# Substitutions in a nanobody designed against a DUF503 protein

The target, a DUF503 domain-containing protein from Eubacteriales: MTTLSARLTFYIPYSVSLKDKRQVCRSLVEKTRNRFNVSIAEVDTQDAHKTLTLGIAVVSGDTAHAQRSLNQIIRFMEEHAEAELIDIEEGA

The starting nanobody (VHH): QVQLQESGGGLVQAGGSLRLSCAASGSTSSIKFYGWYRQAPGKQREFVAISLGGFTKYAGSVKGRFTISRDNAKNTVYLQMNSLEPEDTAVYYCNVGNVGEEYWGQGTQVTVSA

A model of the two together, with the target as the first chain:
């Protein structure tokens, strides 16, 4: 059994309030959960309205499957975020 | 360094159309987003539209009337403004860049008469 995690940081250039960020966060989290079996939450930068920091974790029967799942989820999140992905920290 | 050249503003009657252009030159390979903002007299600058990767977003007040598009070969972003209303009167600003390196145009005046 393998559990892998990543910390993703997004920049939201048009955001002017925490309300704007929450809409971006909710949309991305809902899309990601609908597509994948993933644990996901905002884990940092809660008070920054232009910066969204999400933690993700996956569990799989082996490391190769876990890494493929993590990579697919990260690609999906970058493609469907209403923001610029600016940092990826795996194993965080 | 990125230099921006805005054009296409002017005076138009309500119901009319204008197309704004913003051409970027210089160190353009790092540009991740192209956007438009506007500022009416006595008001704060407000978001109009953005193109970021495959994602586009519009302010609610312009959705369905304005269309952002871009020509990556020319490093140019466009704002097609249809069904213009007097409330759209403002200075329109081009905003481009990435996190930490954002650039703003000098602005172009759009005036919509009743």
């Amino acid at each position: 059994m393998t559990t892998l995690s990543a910390r993703l940081t997004f920049y939201i250039p048009y955001s002017v309030s925490l309300k704007d960020k929450r809409q971006v966060c909710r949309s991305l989290v809902e899309k990601t959960r609908n597509r994948f079996n993933v644990s996901i939450a905002e884990v940092d930068t809660q008070d920054a309205h232009k910066t969204l920091t999400l933690g993700i974790a996956v569990v799989s029967g082996d490391t190769a499957h876990a890494q493929r799942s993590l990579n697919q989820i990260i690609r999906f999140m970058e493609e469907h975020a209403e923001a610029e992905l600016i940092d990826i920290e795996e194993g965080a | 360094q990125v230099q921006l050249q805005e054009s296409g503003g002017g005076l138009v009657q309500a119901g009319g159309s204008l197309r704004l252009s913003c051409a970027a030159s210089g160190s353009t390979s790092s540009i991740k987003f192209y956007g438009w903002y506007r500022q009416a007299p006595g008001k704060q600058r407000e978001f109009v539209a953005i193109s970021l990767g495959g994602f586009t977003k519009y302010a609610g007040s312009v959705k369905g009337r304005f269309t952002i598009s871009r020509d990556n070969a020319k490093n140019t972003v466009y704002l097609q403004m249809n069904s213009l209303e007097p409330e759209d009167t403002a200075v329109y600003y081009c905003n481009v860049g990435n996190v930490g390196e954002e650039y703003w145009g000098q602005g172009t005046q759009v005036t919509v008469s009743a």

The target site comprised a strand and loop bearing Y11, P13 and Y14, together with a segment running from a helix through a loop (A81 to A83) into a strand bearing E84 and I86. The nanobody met it with all three CDR loops and with framework residue F47, which lay against the target's Y14. Numbering is sequential along each chain, rather than by an antibody scheme.

All structures were predicted, and every verdict on binding was computed from them, not measured. Each mutant was built on and compared with the template, the best design up to that point. Every substitution was in the nanobody.

## L52R

L52, in CDR2, rested against the target's P13, A83 and E84. Arginine here was predicted to be strongly deleterious, and no reliable binding pose emerged. Although E84 offered an opposite charge, a long, charged side chain probably suited the nonpolar proline and alanine poorly.

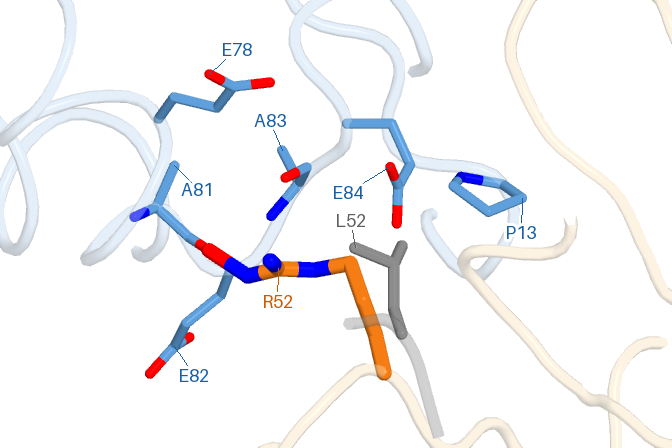
L52R near target P13, A83 and E84, with the old side chain in gray, the new one in orange and target residues in blue. In every panel, a dashed line is a polar contact in that particular model; the discussion ignores those that don't recur across predictions.

## L52F + E102D

This mutant changed the same leucine and shortened E102, a CDR3 residue hydrogen-bonded to the target's Y11. The pair was predicted to be harmful, leaving the complex poorly defined. The ring may have been too bulky, or the aspartate too short to reach Y11.

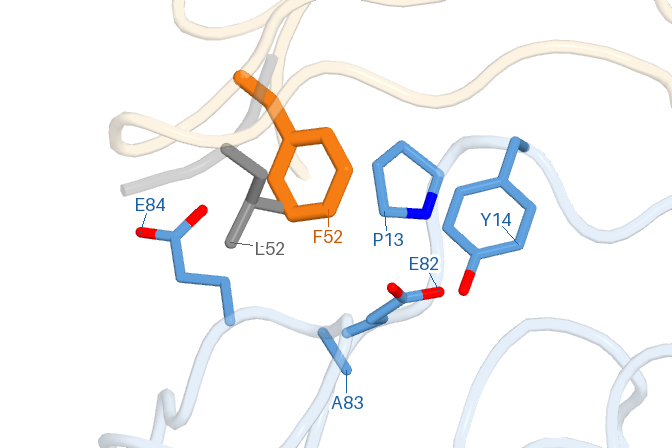
L52F beside target P13, Y14, A83 and E84.

## F33R + E102R

F33, in CDR1, lay against the target's P13, while E102 bonded to Y11. Placing arginine at both positions was predicted to be highly deleterious. The nanobody could not be placed with confidence, perhaps because it had given up both an aromatic face for the proline and a hydrogen-bond acceptor for the tyrosine.

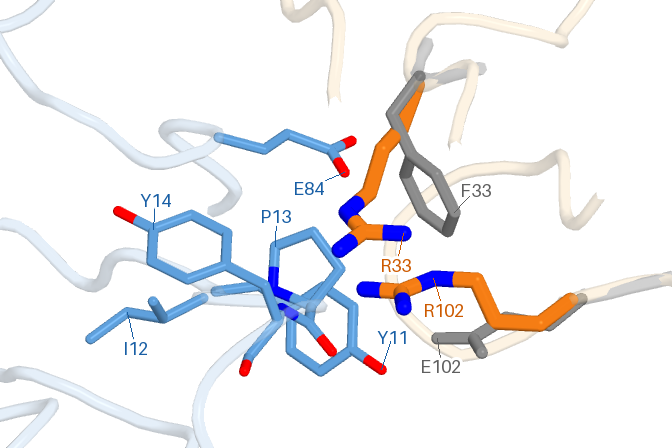
F33R + E102R overlaid on the template's pose, near target Y11, P13 and E84.

## K32R + V99I

K32, in CDR1, touched the target's E84, and V99, in CDR3, touched Y11 and I86. These substitutions were predicted to be very harmful, with no dependable pose. Both were chemically conservative, and the contacts did not explain the loss.

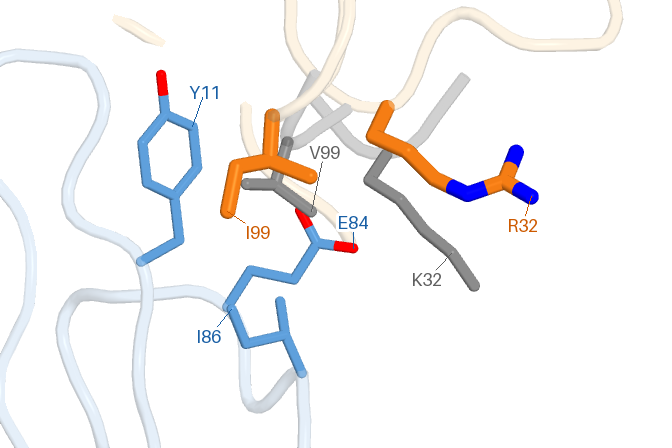
K32R + V99I near target Y11, E84 and I86.

## L52V + F55Y

Both positions lay in CDR2, with L52 against the target's P13, A83 and E84, and F55 against Y14 and E82. The combination was predicted to be severely deleterious, and the binding mode became uncertain. Valine may have fallen short of leucine's partners, or the tyrosine hydroxyl may have lacked room.

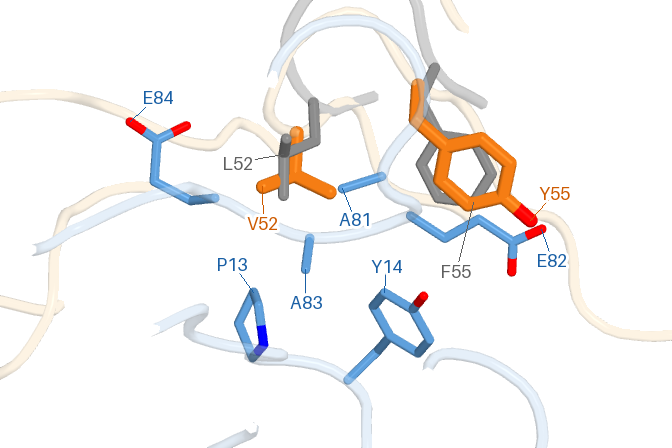
L52V + F55Y among target P13, Y14, E82, A83 and E84.

## F33L + K57Q

F33 covered the target's P13, and K57, in CDR2, lay along Y14. Changing both was predicted to be very harmful. No convincing complex formed in the model. Proline packs well against aromatic rings, so losing the ring at 33 was a plausible cause, though the glutamine could have contributed.

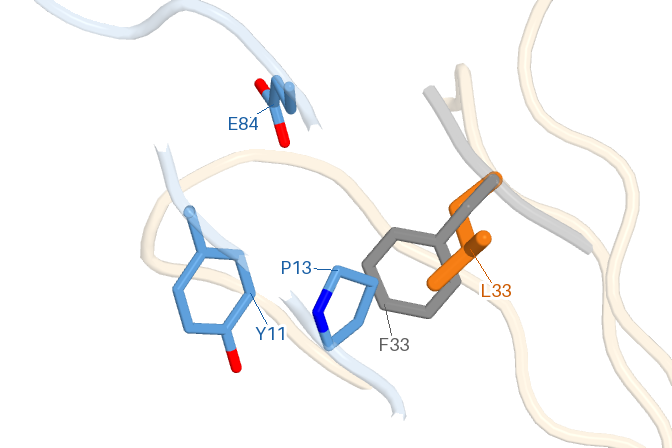
F33L overlaid on the template's pose, beside target Y11, P13 and E84.

## F33I + I50G

F33 shared the target's P13 with I50, a CDR2 residue that also touched Y14. This mutant was predicted to be strongly deleterious and gave no trustworthy pose. Removing a ring and an entire side chain probably stripped much of the nonpolar surface facing that loop.

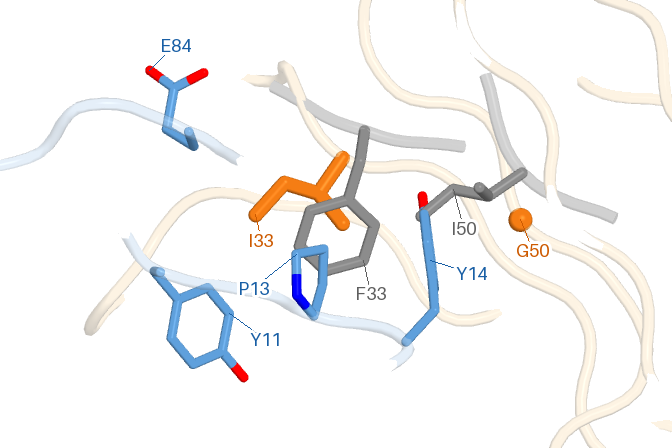
F33I + I50G facing target P13 and Y14.

## K32H + N98R

K32 leaned on the target's E84, which N98 in CDR3 only grazed. Together the substitutions were predicted to be neutral. H32 kept the contact and added a hydrogen bond to E84, while R98 remained peripheral. A polar bond may gain little when it merely replaces bonds to water. The template was kept.

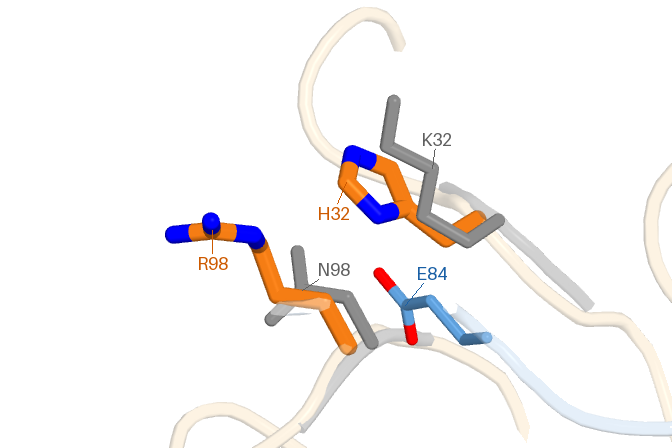
K32H + N98R near target E84.

## F33W + V99Q

F33 contacted the target's P13, and V99 contacted Y11 and I86. This pair was predicted to be beneficial and became the template. W33 still covered P13 but also reached E84, packing against it and forming a hydrogen bond. Q99 exchanged valine's contacts for a backbone hydrogen bond to E84, and L52 lost touch with P13. Tryptophan's broad ring and NH donor may have suited a position between proline and glutamate, but neither substitution was tested alone.

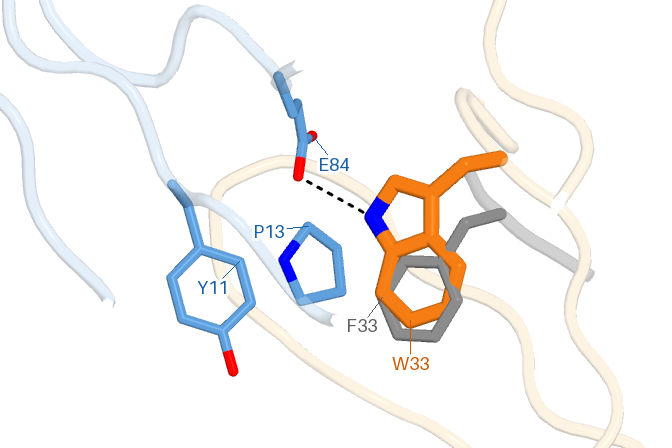
F33W beside target Y11, P13 and E84.

## W33Q + L52P

In the new template, W33 spanned the target's P13 and E84, and L52 touched A83. Replacing them was predicted to be severely harmful, and the pose could no longer be trusted. Glutamine could donate a hydrogen bond but offered no ring, while proline may have distorted CDR2.

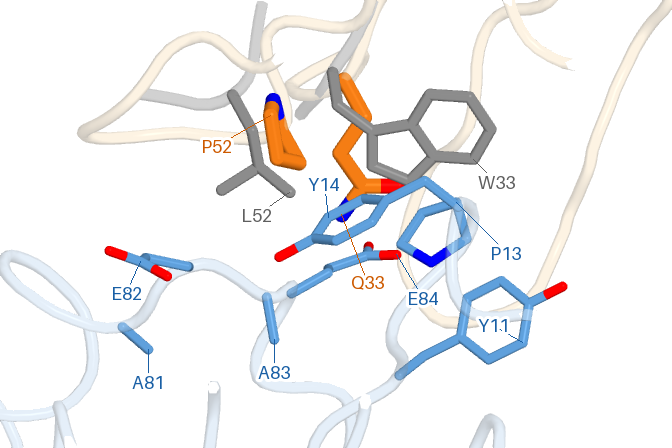
W33Q + L52P overlaid on the template's pose, near target P13, A83 and E84.

## G97D + N98K

These CDR3 neighbors only brushed the target's E84. The double substitution was predicted to be highly deleterious, with no well-defined complex. Since position 98 had tolerated arginine earlier, G97D was the likelier cause: it put a negative charge near E84 and removed glycine's backbone freedom.

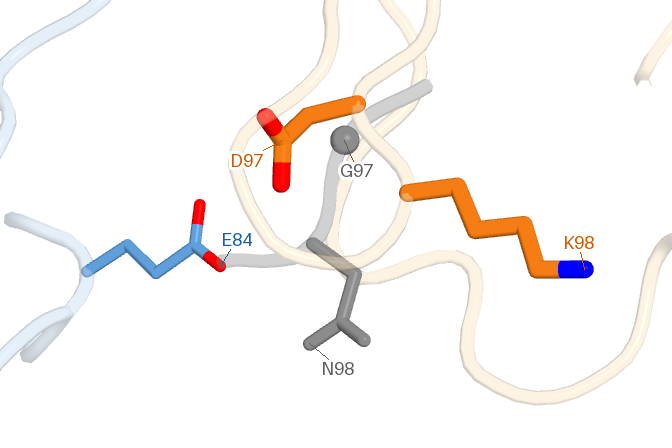
G97D + N98K near target E84.

## L52F

Here L52, resting on the target's A83, was changed alone. Phenylalanine was predicted to be harmful. F52 reached P13 and E84 as well as A83, and the nanobody's K32 gained a salt bridge to the target's E78, but F55 lost contact with Y14. The larger ring may have disturbed the surrounding fit by more than its new contacts repaid.

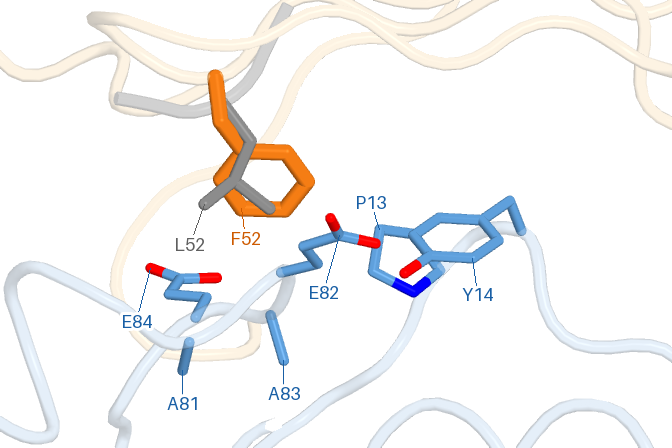
L52F among target P13, Y14, A83 and E84.

## L52F + N98D

The same replacement of the leucine facing the target's A83 was paired with a change at N98, on the fringe of E84. A deleterious effect was predicted. F52 touched P13, Y14, A83 and E84, while D98 stayed marginal. As with L52F alone, broader contact did not appear to mean a better fit.

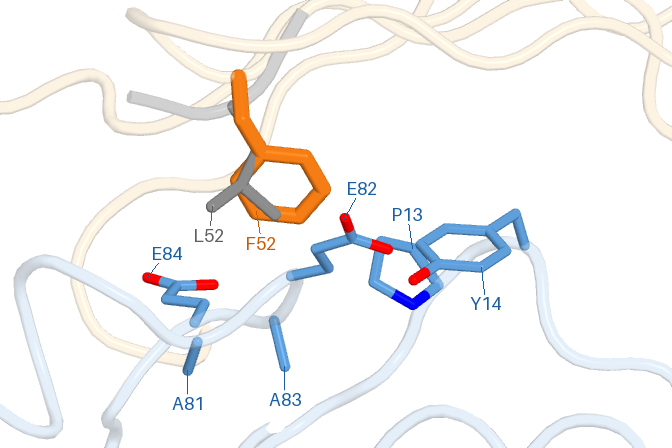
L52F beside target P13, Y14, A83 and E84.

## Q99V + E102D

Q99 made a backbone hydrogen bond to the target's E84, and E102 both bonded to and lay against Y11. Restoring valine while shortening the glutamate was predicted to be harmful. V99 touched I86 without the backbone bond, D102 had no stable partner, and W33 no longer packed against E84. In CDR2, L52 regained P13 and F55 moved from Y14 to H80 and A81. The weakened CDR3 anchoring probably outweighed these gains.

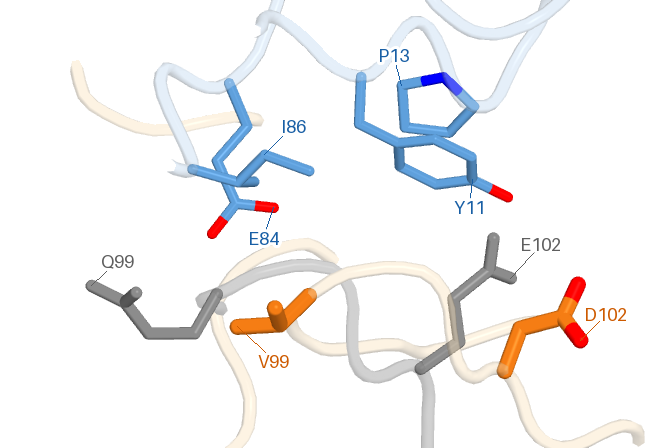
Q99V + E102D near target Y11, E84 and I86.

## K32V + W33N

Both CDR1 residues touched the target's E84, and W33 also bonded to it and covered P13. Substituting them was predicted to be strongly deleterious. V32 maintained its contact, whereas N33 left P13 and scarcely reached E84. This again suggested a need for a large ring at 33.

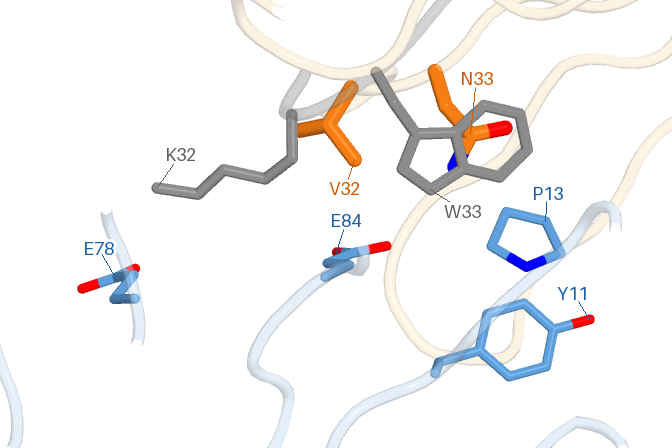
K32V + W33N near target P13 and E84.

## K57I

K57 lay along the target's Y14. Isoleucine, introduced alone, was predicted to be helpful and was carried forward. I57 packed against both Y14 and E82, L52 recovered P13, and F55 shifted from Y14 toward H80 and A81. The position apparently rewarded compact nonpolar packing more than a positive charge, even beside a glutamate.

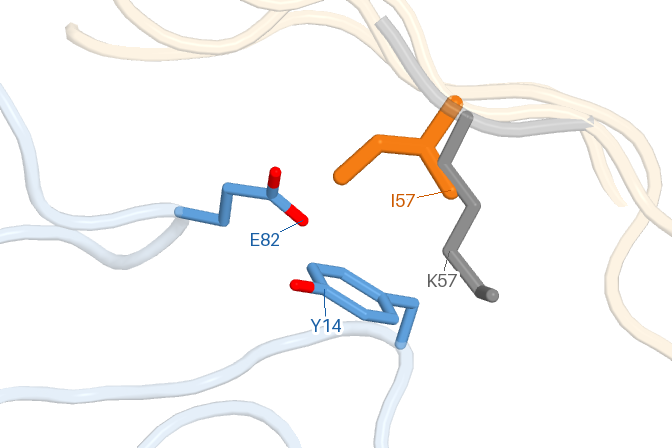
K57I beside target Y14 and E82.

## F55H + Q99F

F55 now rested on the target's H80, A81 and E82, while Q99 held its backbone bond to E84. The pair was predicted to be beneficial and was retained. H55 hydrogen-bonded to the backbone of E79 and A81 while still touching H80 and E82. F99 kept the backbone bond and packed against Y11 and I86. W33 gained Y11 but lost its packing and bond with E84, and the nanobody's G100 lost a backbone bond to that residue. A polar ring probably suited the exposed backbone at the helix end, and a nonpolar ring the strand surface, although their contributions could not be separated.

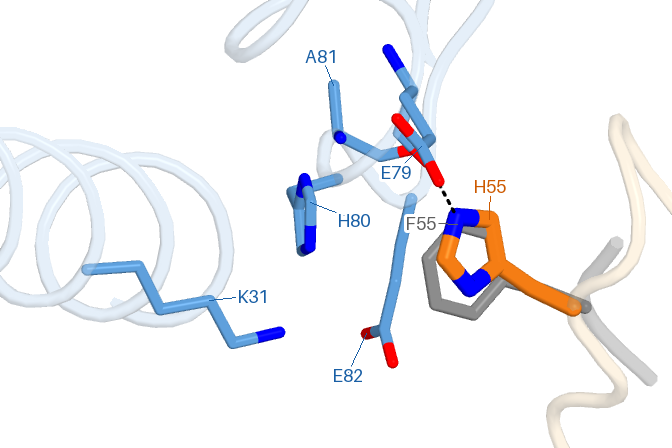
F55H beside target E79, H80, A81 and E82.

## The final design

The best design carried F33W + F55H + K57I + V99F. It was predicted to bind far better than the starting nanobody, with a confidently modelled interface.

Its sequence: QVQLQESGGGLVQAGGSLRLSCAASGSTSSIKWYGWYRQAPGKQREFVAISLGGHTIYAGSVKGRFTISRDNAKNTVYLQMNSLEPEDTAVYYCNVGNFGEEYWGQGTQVTVSA

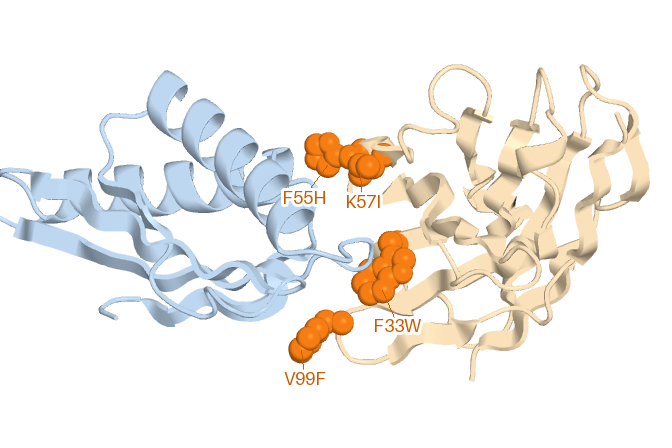
The final complex, with the target in pale blue, the nanobody in pale orange and the substituted side chains as orange spheres.

## What the target wants from a binder

The predictions favored a largely nonpolar cover over the target's Y11, P13 and Y14. On the nanobody, that meant a large aromatic at 33, leucine at 52 and isoleucine at 57, supported by F47 and I50. Phenylalanine at 99 extended the cover to the target's I86.

The favored design also had well-placed hydrogen bonds: from H55 to the backbone of the target's E79 and A81, from E102 to Y11, from framework Y37 to the backbone of P13, and a backbone bond between position 99 and E84.

The predictions argued against nonaromatic residues at 33, replacing L52, shortening or reversing the charge of E102, and crowding G97, although most of this evidence came from paired substitutions. Adding arginine near the target's E84 never produced a predicted gain, and extra contacts alone did not ensure one.